Biochemist: One methionine sits in an exposed loop of this site, surrounded by acidic side chains. The target is a bacterial acyl carrier protein: MDVLETVKEIIAEELMLDEDEVTAEATFDDLGADSLDIVEIVMAFEDEFDVEIPDEDAEEIQTVQDAVDYINDLL

The starting binder is an antibody Fv: VH: QVQLVQSGSELKKPGASVKVSCKASGYTFTDYAMNWVRQAPGQGLEWMGWINTDTGKPTYAQGFTGRFVFSLDTSVSTAYLQISSLKAEDTAVYYCARGGNPKLKRLYYRIPFGVWGQGTTVTVSS VL: DIQMTQSPSTLSASVGDRVTITCRASQSIDRLLAWYQQKPGKAPKLLIYKASRLKSGVPSRFSGSGSGTEFTLTISSLQPDDFATYYCQQYGRLPVTFGQGTKLEIK

The predicted pose of the binder on its target:
Amino acid sequence: MDVLETVKEIIAEELMLDEDEVTAEATFDDLGADSLDIVEIVMAFEDEFDVEIPDEDAEEIQTVQDAVDYINDLL
Amino acid sequence: QVQLVQSGSELKKPGASVKVSCKASGYTFTDYAMNWVRQAPGQGLEWMGWINTDTGKPTYAQGFTGRFVFSLDTSVSTAYLQISSLKAEDTAVYYCARGGNPKLKRLYYRIPFGVWGQGTTVTVSS
Amino acid sequence: DIQMTQSPSTLSASVGDRVTITCRASQSIDRLLAWYQQKPGKAPKLLIYKASRLKSGVPSRFSGSGSGTEFTLTISSLQPDDFATYYCQQYGRLPVTFGQGTKLEIK
Repeated sequence: MDVLETVKEIIAEELMLDEDEVTAEATFDDLGADSLDIVEIVMAFEDEFDVEIPDEDAEEIQTVQDAVDYINDLL
Repeated sequence: QVQLVQSGSELKKPGASVKVSCKASGYTFTDYAMNWVRQAPGQGLEWMGWINTDTGKPTYAQGFTGRFVFSLDTSVSTAYLQISSLKAEDTAVYYCARGGNPKLKRLYYRIPFGVWGQGTTVTVSS
Repeated sequence: DIQMTQSPSTLSASVGDRVTITCRASQSIDRLLAWYQQKPGKAPKLLIYKASRLKSGVPSRFSGSGSGTEFTLTISSLQPDDFATYYCQQYGRLPVTFGQGTKLEIK
């Protein structure tokens, strides 16, 4: 499982973006996500990677790479 | 360019069978589920179900579990809808529509239909 | 199953009018609602998703609002190209379901 690639696919699907628009350096704000989008994206991460992401940890995830780093640490 | 191209219109007698094709291009076929939607003359849109293009497993909406069969040929990026024992009430336009990624656990169905085939008219009359 | 009810069934309007179409879900679907436009003999076209997000390339005169069970599609200044049938769709739960449609006709 390529964590970066899967994270990008989830974000792109949720936000209706092309995958090449989702760069590792992008923030969720850069990609046009609102607070509800972020909740849905985090829930999709939890389901896909079979992990739990507490709200306080989710608040510290600001970039695509932040999400990848967080998930890799749990796997 | 992302595109779904369906087979041409069909005129059939009751009791016959029909097989509608939906050929995808411009994207990885197995990365998006394929939905089928029926529209009877003068009526609204009716979701018939979908097929997981990665596994080939179909899911049928209630009312479509008998004479309707979804299938795939991934070597030509094509989904099929087969209707057997055709009845007059099967007269409709049948659409394919691209869904979410069936490899993802949450998003495979929580995606609106952004890409549609042009529709295939099936007419069943004596 | 979640039943989607649109109103009105038919709407007559003139070019330049502001038009509102409503869609009601029998259960909460949060904001997982799409609006489609369909012209005779053509496939439906996605206009709006997540209740209020415009699909790329859709004119800004289209807007959507709502969450939970009540949703609206608004066309701020009706153009000749907008005469069509409009469908809402919930896509938050299986089976996905459509409203019955609203036919927008020229007055």

Structural biologist: Every structure and outcome here is computed, with a model scoring the interface in place of any measurement. HC and LC mark the binder's heavy and light chains, each numbered sequentially. That methionine is target Met16, and the rest of the site is mostly helical.

Biochemist: What does HC R106F + HC R110L do in CDR-H3?

Structural biologist: It is predicted to bind far worse than the start, our baseline. Both arginines form salt bridges with target Glu40, and HC Arg106 also reaches target Asp47. The design has no reliable placement, plausibly because hydrophobic side chains cannot pair with those acids.

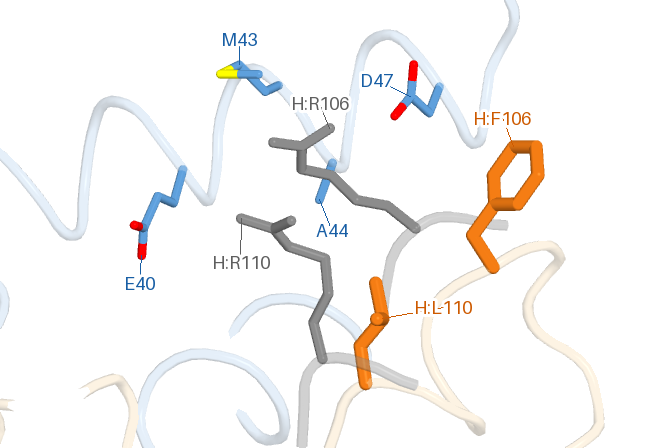
HC R106F + HC R110L near target Glu40 and Asp47, with old side chains gray, new ones orange and target residues blue. These views use one predicted model apiece and draw its polar contacts as dashes; the text follows the consensus of the predictions, so the two can differ.

Biochemist: And HC K105A + HC P112S?

Structural biologist: Predicted affinity is much lower. HC Lys105 hydrogen-bonds with target Asp47's backbone and lies along target Glu48, while HC Pro112 rests against target Met16. Alanine lacks the reach and serine is more polar, but the uncertain binding geometry leaves the cause open.

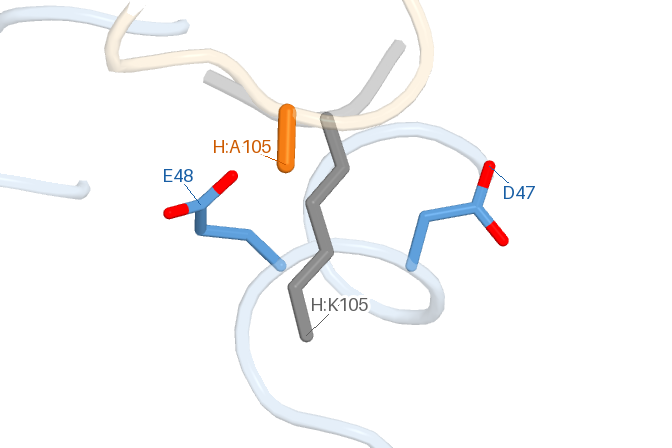
HC K105A, overlaid on the earlier pose, near target Asp47 and Glu48.

Biochemist: How about HC R106S + LC R53T?

Structural biologist: That is inferior by the score, with no dependable docking. LC Arg53, in CDR-L2, pairs with target Asp34 and Asp37. Serine is also probably too small to cover target Met43 and Ala44 as HC Arg106 does.

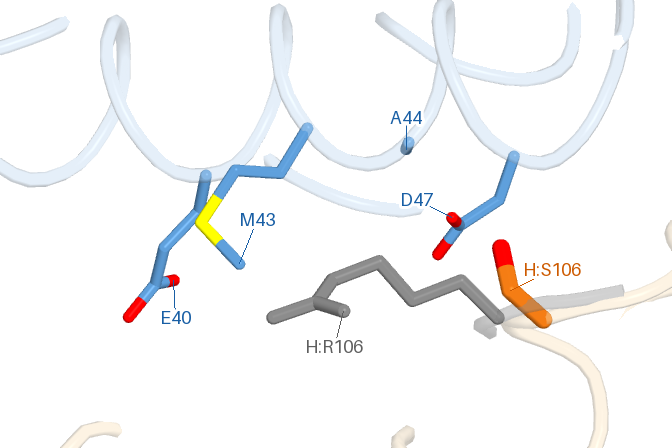
HC R106S beside target Glu40, Met43, Ala44 and Asp47.

Biochemist: What happens with HC L107K + LC K50H?

Structural biologist: The modelled interaction gets weaker, and its geometry is unresolved. HC Leu107 touches target Ile10, and LC Lys50 bridges target Glu14 and Asp37. A shorter, mostly neutral histidine may not hold both acids.

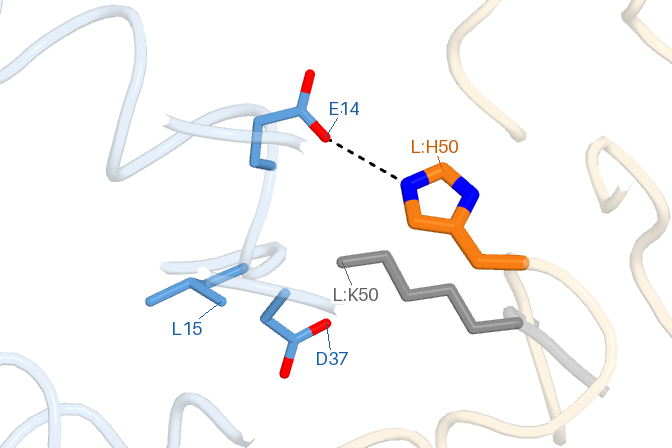
LC K50H near target Glu14 and Asp37.

Biochemist: What about HC L104E + HC L107P?

Structural biologist: This design is predicted to bind much worse and finds no settled position. Both leucines contact target Ile10, and HC Leu104 also meets target Glu13. Glutamate could repel that acid, and proline could distort the loop.

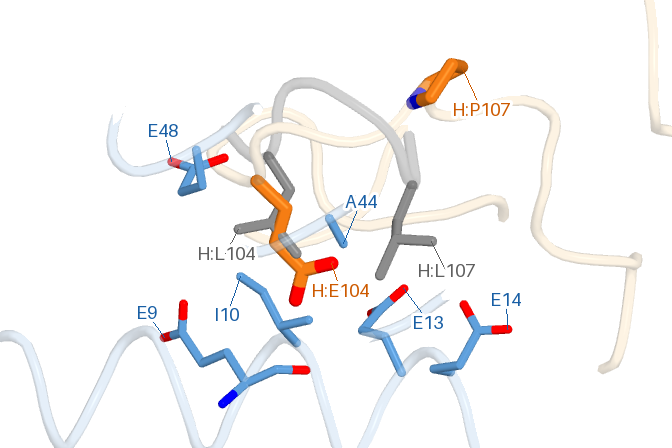
HC L104E + HC L107P, superimposed on the earlier pose, near target Ile10 and Glu13.

Biochemist: Where does HC K105R + LC R31W land?

Structural biologist: Predicted affinity is lower, with the arrangement uncertain. LC Arg31, in CDR-L1, pairs with target Asp34 and Asp37 and leans on target Leu36. Tryptophan cannot form those salt bridges, while the HC edit keeps its charge but changes shape.

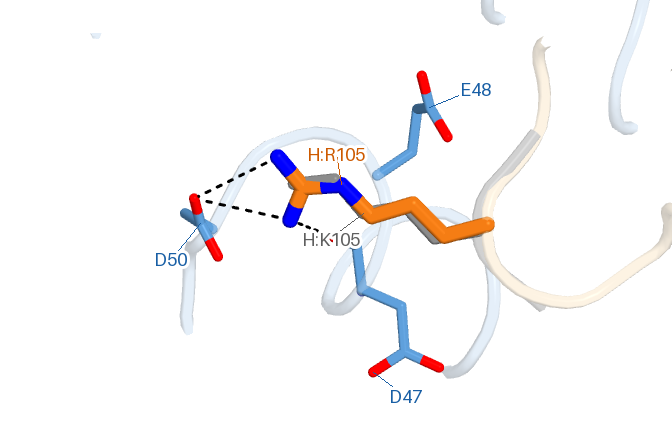
HC K105R beside target Asp47 and Glu48.

Biochemist: And HC R106Y + LC Y49E?

Structural biologist: It is far inferior by the score and cannot be placed reliably. LC Tyr49, a framework residue, lies against target Met16. Trading its ring for an acid while removing HC Arg106's charge probably suits this negative surface poorly.

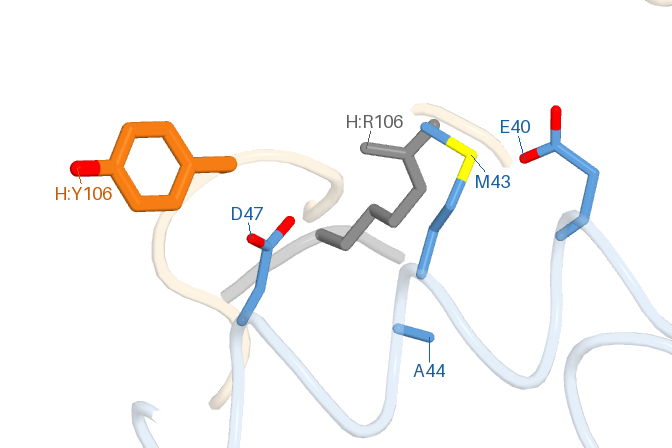
HC R106Y, overlaid on the earlier pose, near target Glu40 and Asp47.

Biochemist: What does HC Y32N + LC R53M give?

Structural biologist: The modelled interaction gets much weaker. HC Tyr32, in CDR-H1, only grazes target Glu13. Methionine offers target Asp34 and Asp37 neither charge nor a hydrogen-bond donor, which may matter, though there is no trustworthy structure to inspect.

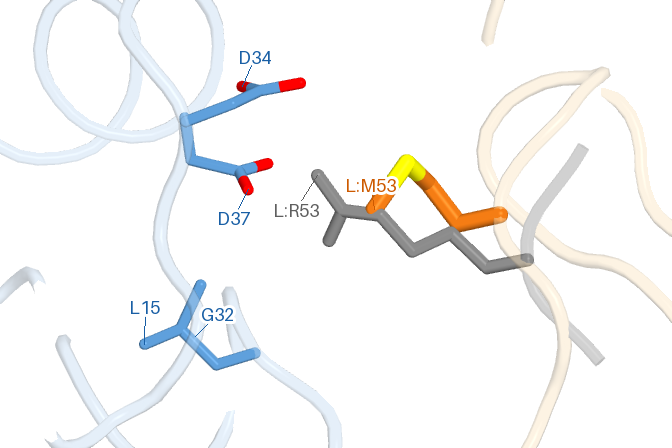
LC R53M near target Asp34 and Asp37.

Biochemist: How does HC K105P + HC I111V fare?

Structural biologist: Predicted affinity is far lower, and the docking is doubtful. Proline constrains the loop and could disrupt HC Lys105's backbone hydrogen bond to target Glu48. Valine trims the side chain that touches target Glu13.

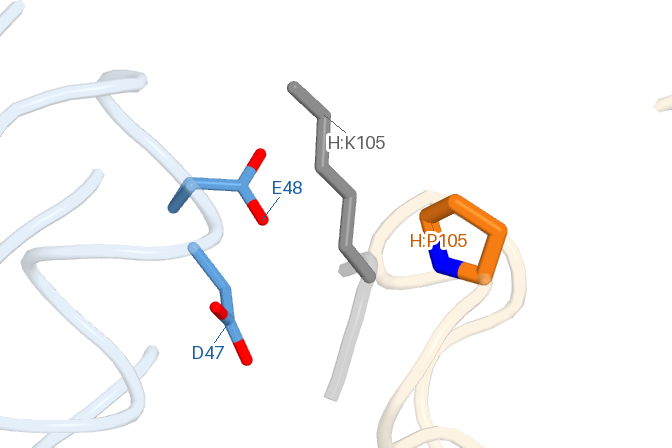
HC K105P, superimposed on the earlier pose, near target Asp47 and Glu48.

Biochemist: And HC K105R + LC Y49N?

Structural biologist: It is predicted to bind much worse, without a clear placement. Asparagine removes the aromatic face beside target Met16. Both designs containing HC K105R lose ground, but each carries another edit, so the arginine's own effect is unknown.

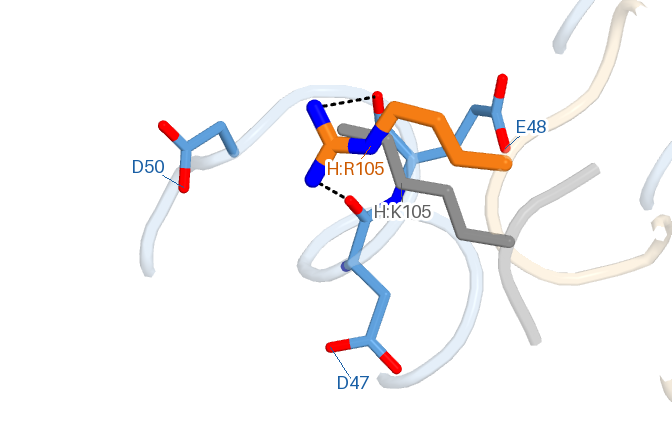
HC K105R near target Asp47, Glu48 and Asp50.

Biochemist: What about LC R53H + LC K55F?

Structural biologist: Predicted affinity is higher, and this becomes the baseline. LC His53 hydrogen-bonds to target Asp37 in place of the arginine's salt bridges. LC Phe55 keeps the lysine's contact with target Met16, and LC Tyr49 now touches target Leu15 too. A ring plausibly suits methionine better than a charged side chain does, though the edits' contributions cannot be separated.

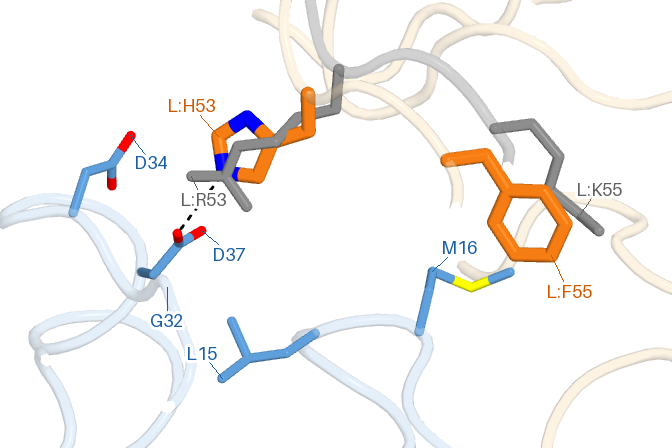
LC R53H + LC K55F with target Leu15, Met16, Asp34 and Asp37.

Biochemist: On that baseline, what does HC R106Y + LC Y49H do?

Structural biologist: The modelled interaction gets weaker. HC Tyr106 still covers target Met43 and Ala44 but loses the salt bridge to target Asp47. LC His49 stays against target Leu15 and Met16, without the tyrosine's hydrogen bond to the Leu15 backbone. The missing charge or the smaller, more polar ring could be responsible.

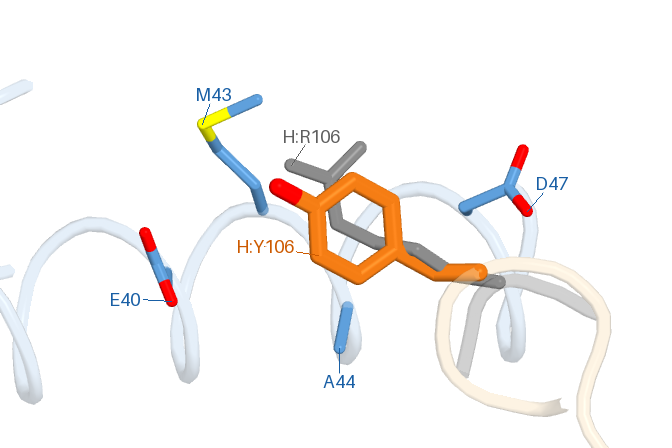
HC R106Y beside target Met43, Ala44 and Asp47.

Biochemist: And HC G100D + LC R31L?

Structural biologist: By the score it is far inferior, with no convincing fit. HC Gly100 just brushes target Glu13, so aspartate may bring crowding and repulsion. Leucine cannot replace LC Arg31's salt bridges, which in this baseline reach target Asp34, Asp37 and Glu40.

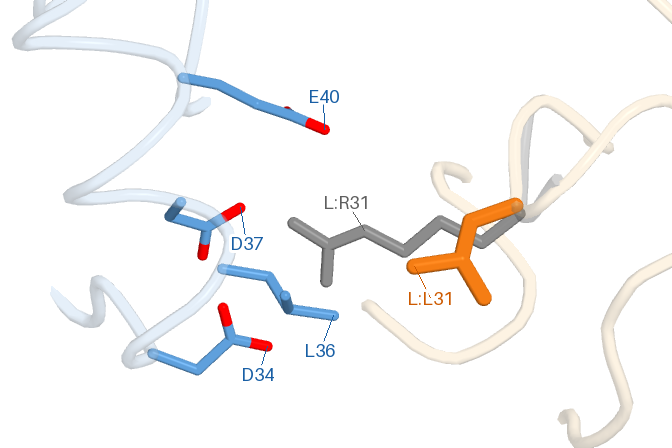
LC R31L, overlaid on the earlier pose, near target Asp34, Leu36, Asp37 and Glu40.

Biochemist: What comes of HC N101D + HC P112D?

Structural biologist: Predicted affinity is much lower, and the orientation is uncertain. HC Asn101 lies against target Glu13, hydrogen-bonding through its own backbone. One new aspartate would sit by that acid and the other by hydrophobic target Met16, both likely mismatches.

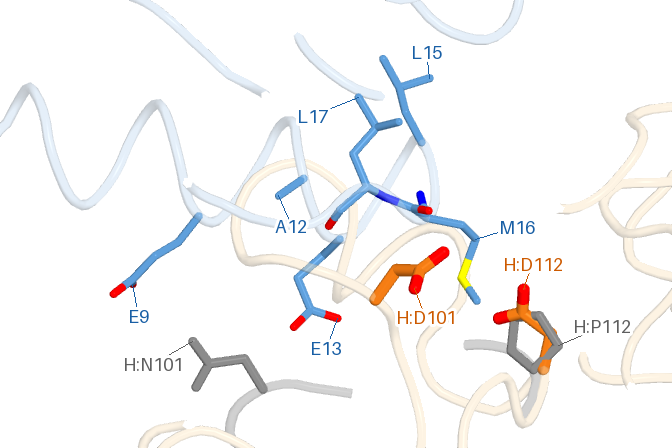
HC N101D + HC P112D, superimposed on the earlier pose, near target Glu9, Glu13 and Met16.

Biochemist: How about HC N101K + LC Y49F?

Structural biologist: It is predicted to bind better, and both edits join the baseline. HC Lys101 still touches target Glu13 and adds salt bridges to target Glu9 and Glu19, a plausible source of the gain. LC Phe49 keeps contact with target Leu15 and Met16, so the tyrosine's hydrogen bond appears dispensable here.

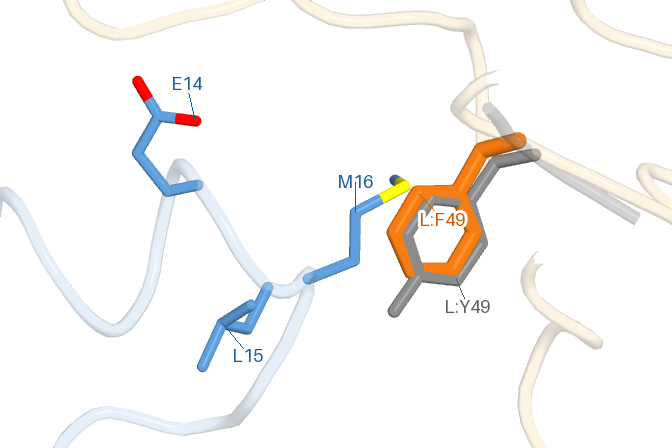
LC Y49F beside target Glu14, Leu15 and Met16.

Biochemist: And HC L107T + LC L94Y?

Structural biologist: The modelled interaction gets stronger, so both are carried forward. HC Thr107 stays against target Glu14 but gives up the leucine's contact with target Ile10. LC position 94, in CDR-L3, has no persistent target contact before or after. The contacts don't explain this gain.

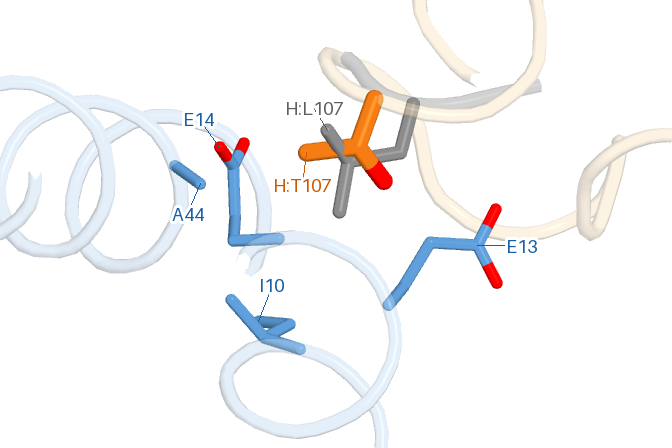
HC L107T near target Ile10 and Glu14.

Biochemist: What does HC I111Y + LC F49W do?

Structural biologist: It is predicted to bind far worse. HC Tyr111 keeps the contact with target Glu13, adds a hydrogen bond to its backbone and reaches target Met16. LC Trp49 extends from target Leu15 and Met16 to Glu14, which HC Thr107 no longer touches. The added contacts don't account for the loss, though larger rings may crowd this patch.

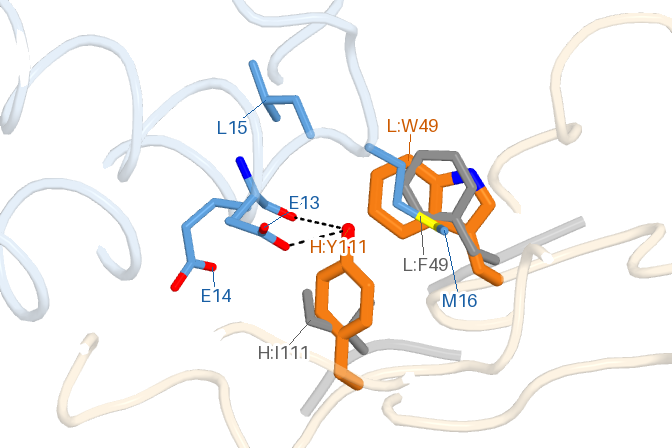
LC F49W + HC I111Y around target Glu13, Glu14, Leu15 and Met16.

Biochemist: Which design is best overall?

Structural biologist: The baseline carrying HC N101K + HC L107T + LC Y49F + LC R53H + LC K55F + LC L94Y. It is predicted to bind far better than the start, with a confidently modelled interface. Its sequence is: VH: QVQLVQSGSELKKPGASVKVSCKASGYTFTDYAMNWVRQAPGQGLEWMGWINTDTGKPTYAQGFTGRFVFSLDTSVSTAYLQISSLKAEDTAVYYCARGGKPKLKRTYYRIPFGVWGQGTTVTVSS VL: DIQMTQSPSTLSASVGDRVTITCRASQSIDRLLAWYQQKPGKAPKLLIFKASHLFSGVPSRFSGSGSGTEFTLTISSLQPDDFATYYCQQYGRYPVTFGQGTKLEIK

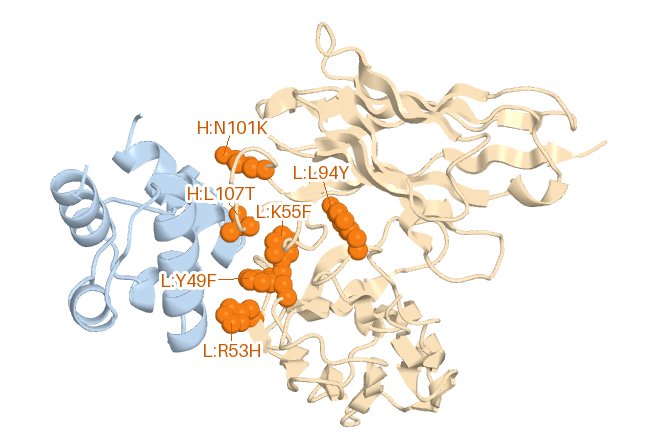
The final complex, with the target pale blue, the binder pale orange and side chains that differ from the start as orange spheres.

Biochemist: So what does this target want from a binder?

Structural biologist: The predictions favor positive charges around a hydrophobic patch, although paired edits make each position's role an inference. In CDR-H3, HC Lys101 and Lys103 meet target Glu9, HC Lys105 meets Glu48, HC Arg106 meets Asp47 and HC Arg110 meets Glu40. LC Arg31 and Lys50 serve the acids around target Asp37, where a hydrogen-bonding histidine suffices at LC position 53.

Target Met16 favors nonpolar neighbors: LC Phe49, Phe55 and Leu46, and HC Pro112. HC Leu104 covers target Ile10, HC Ile111 lies against target Glu13, and HC position 107 accepts a small threonine.

The predictions argue against adding acids at the interface, removing the charges at HC 105, 106 and 110 or LC 31 and 50, putting new prolines into CDR-H3, and enlarging HC 111 and LC 49 together.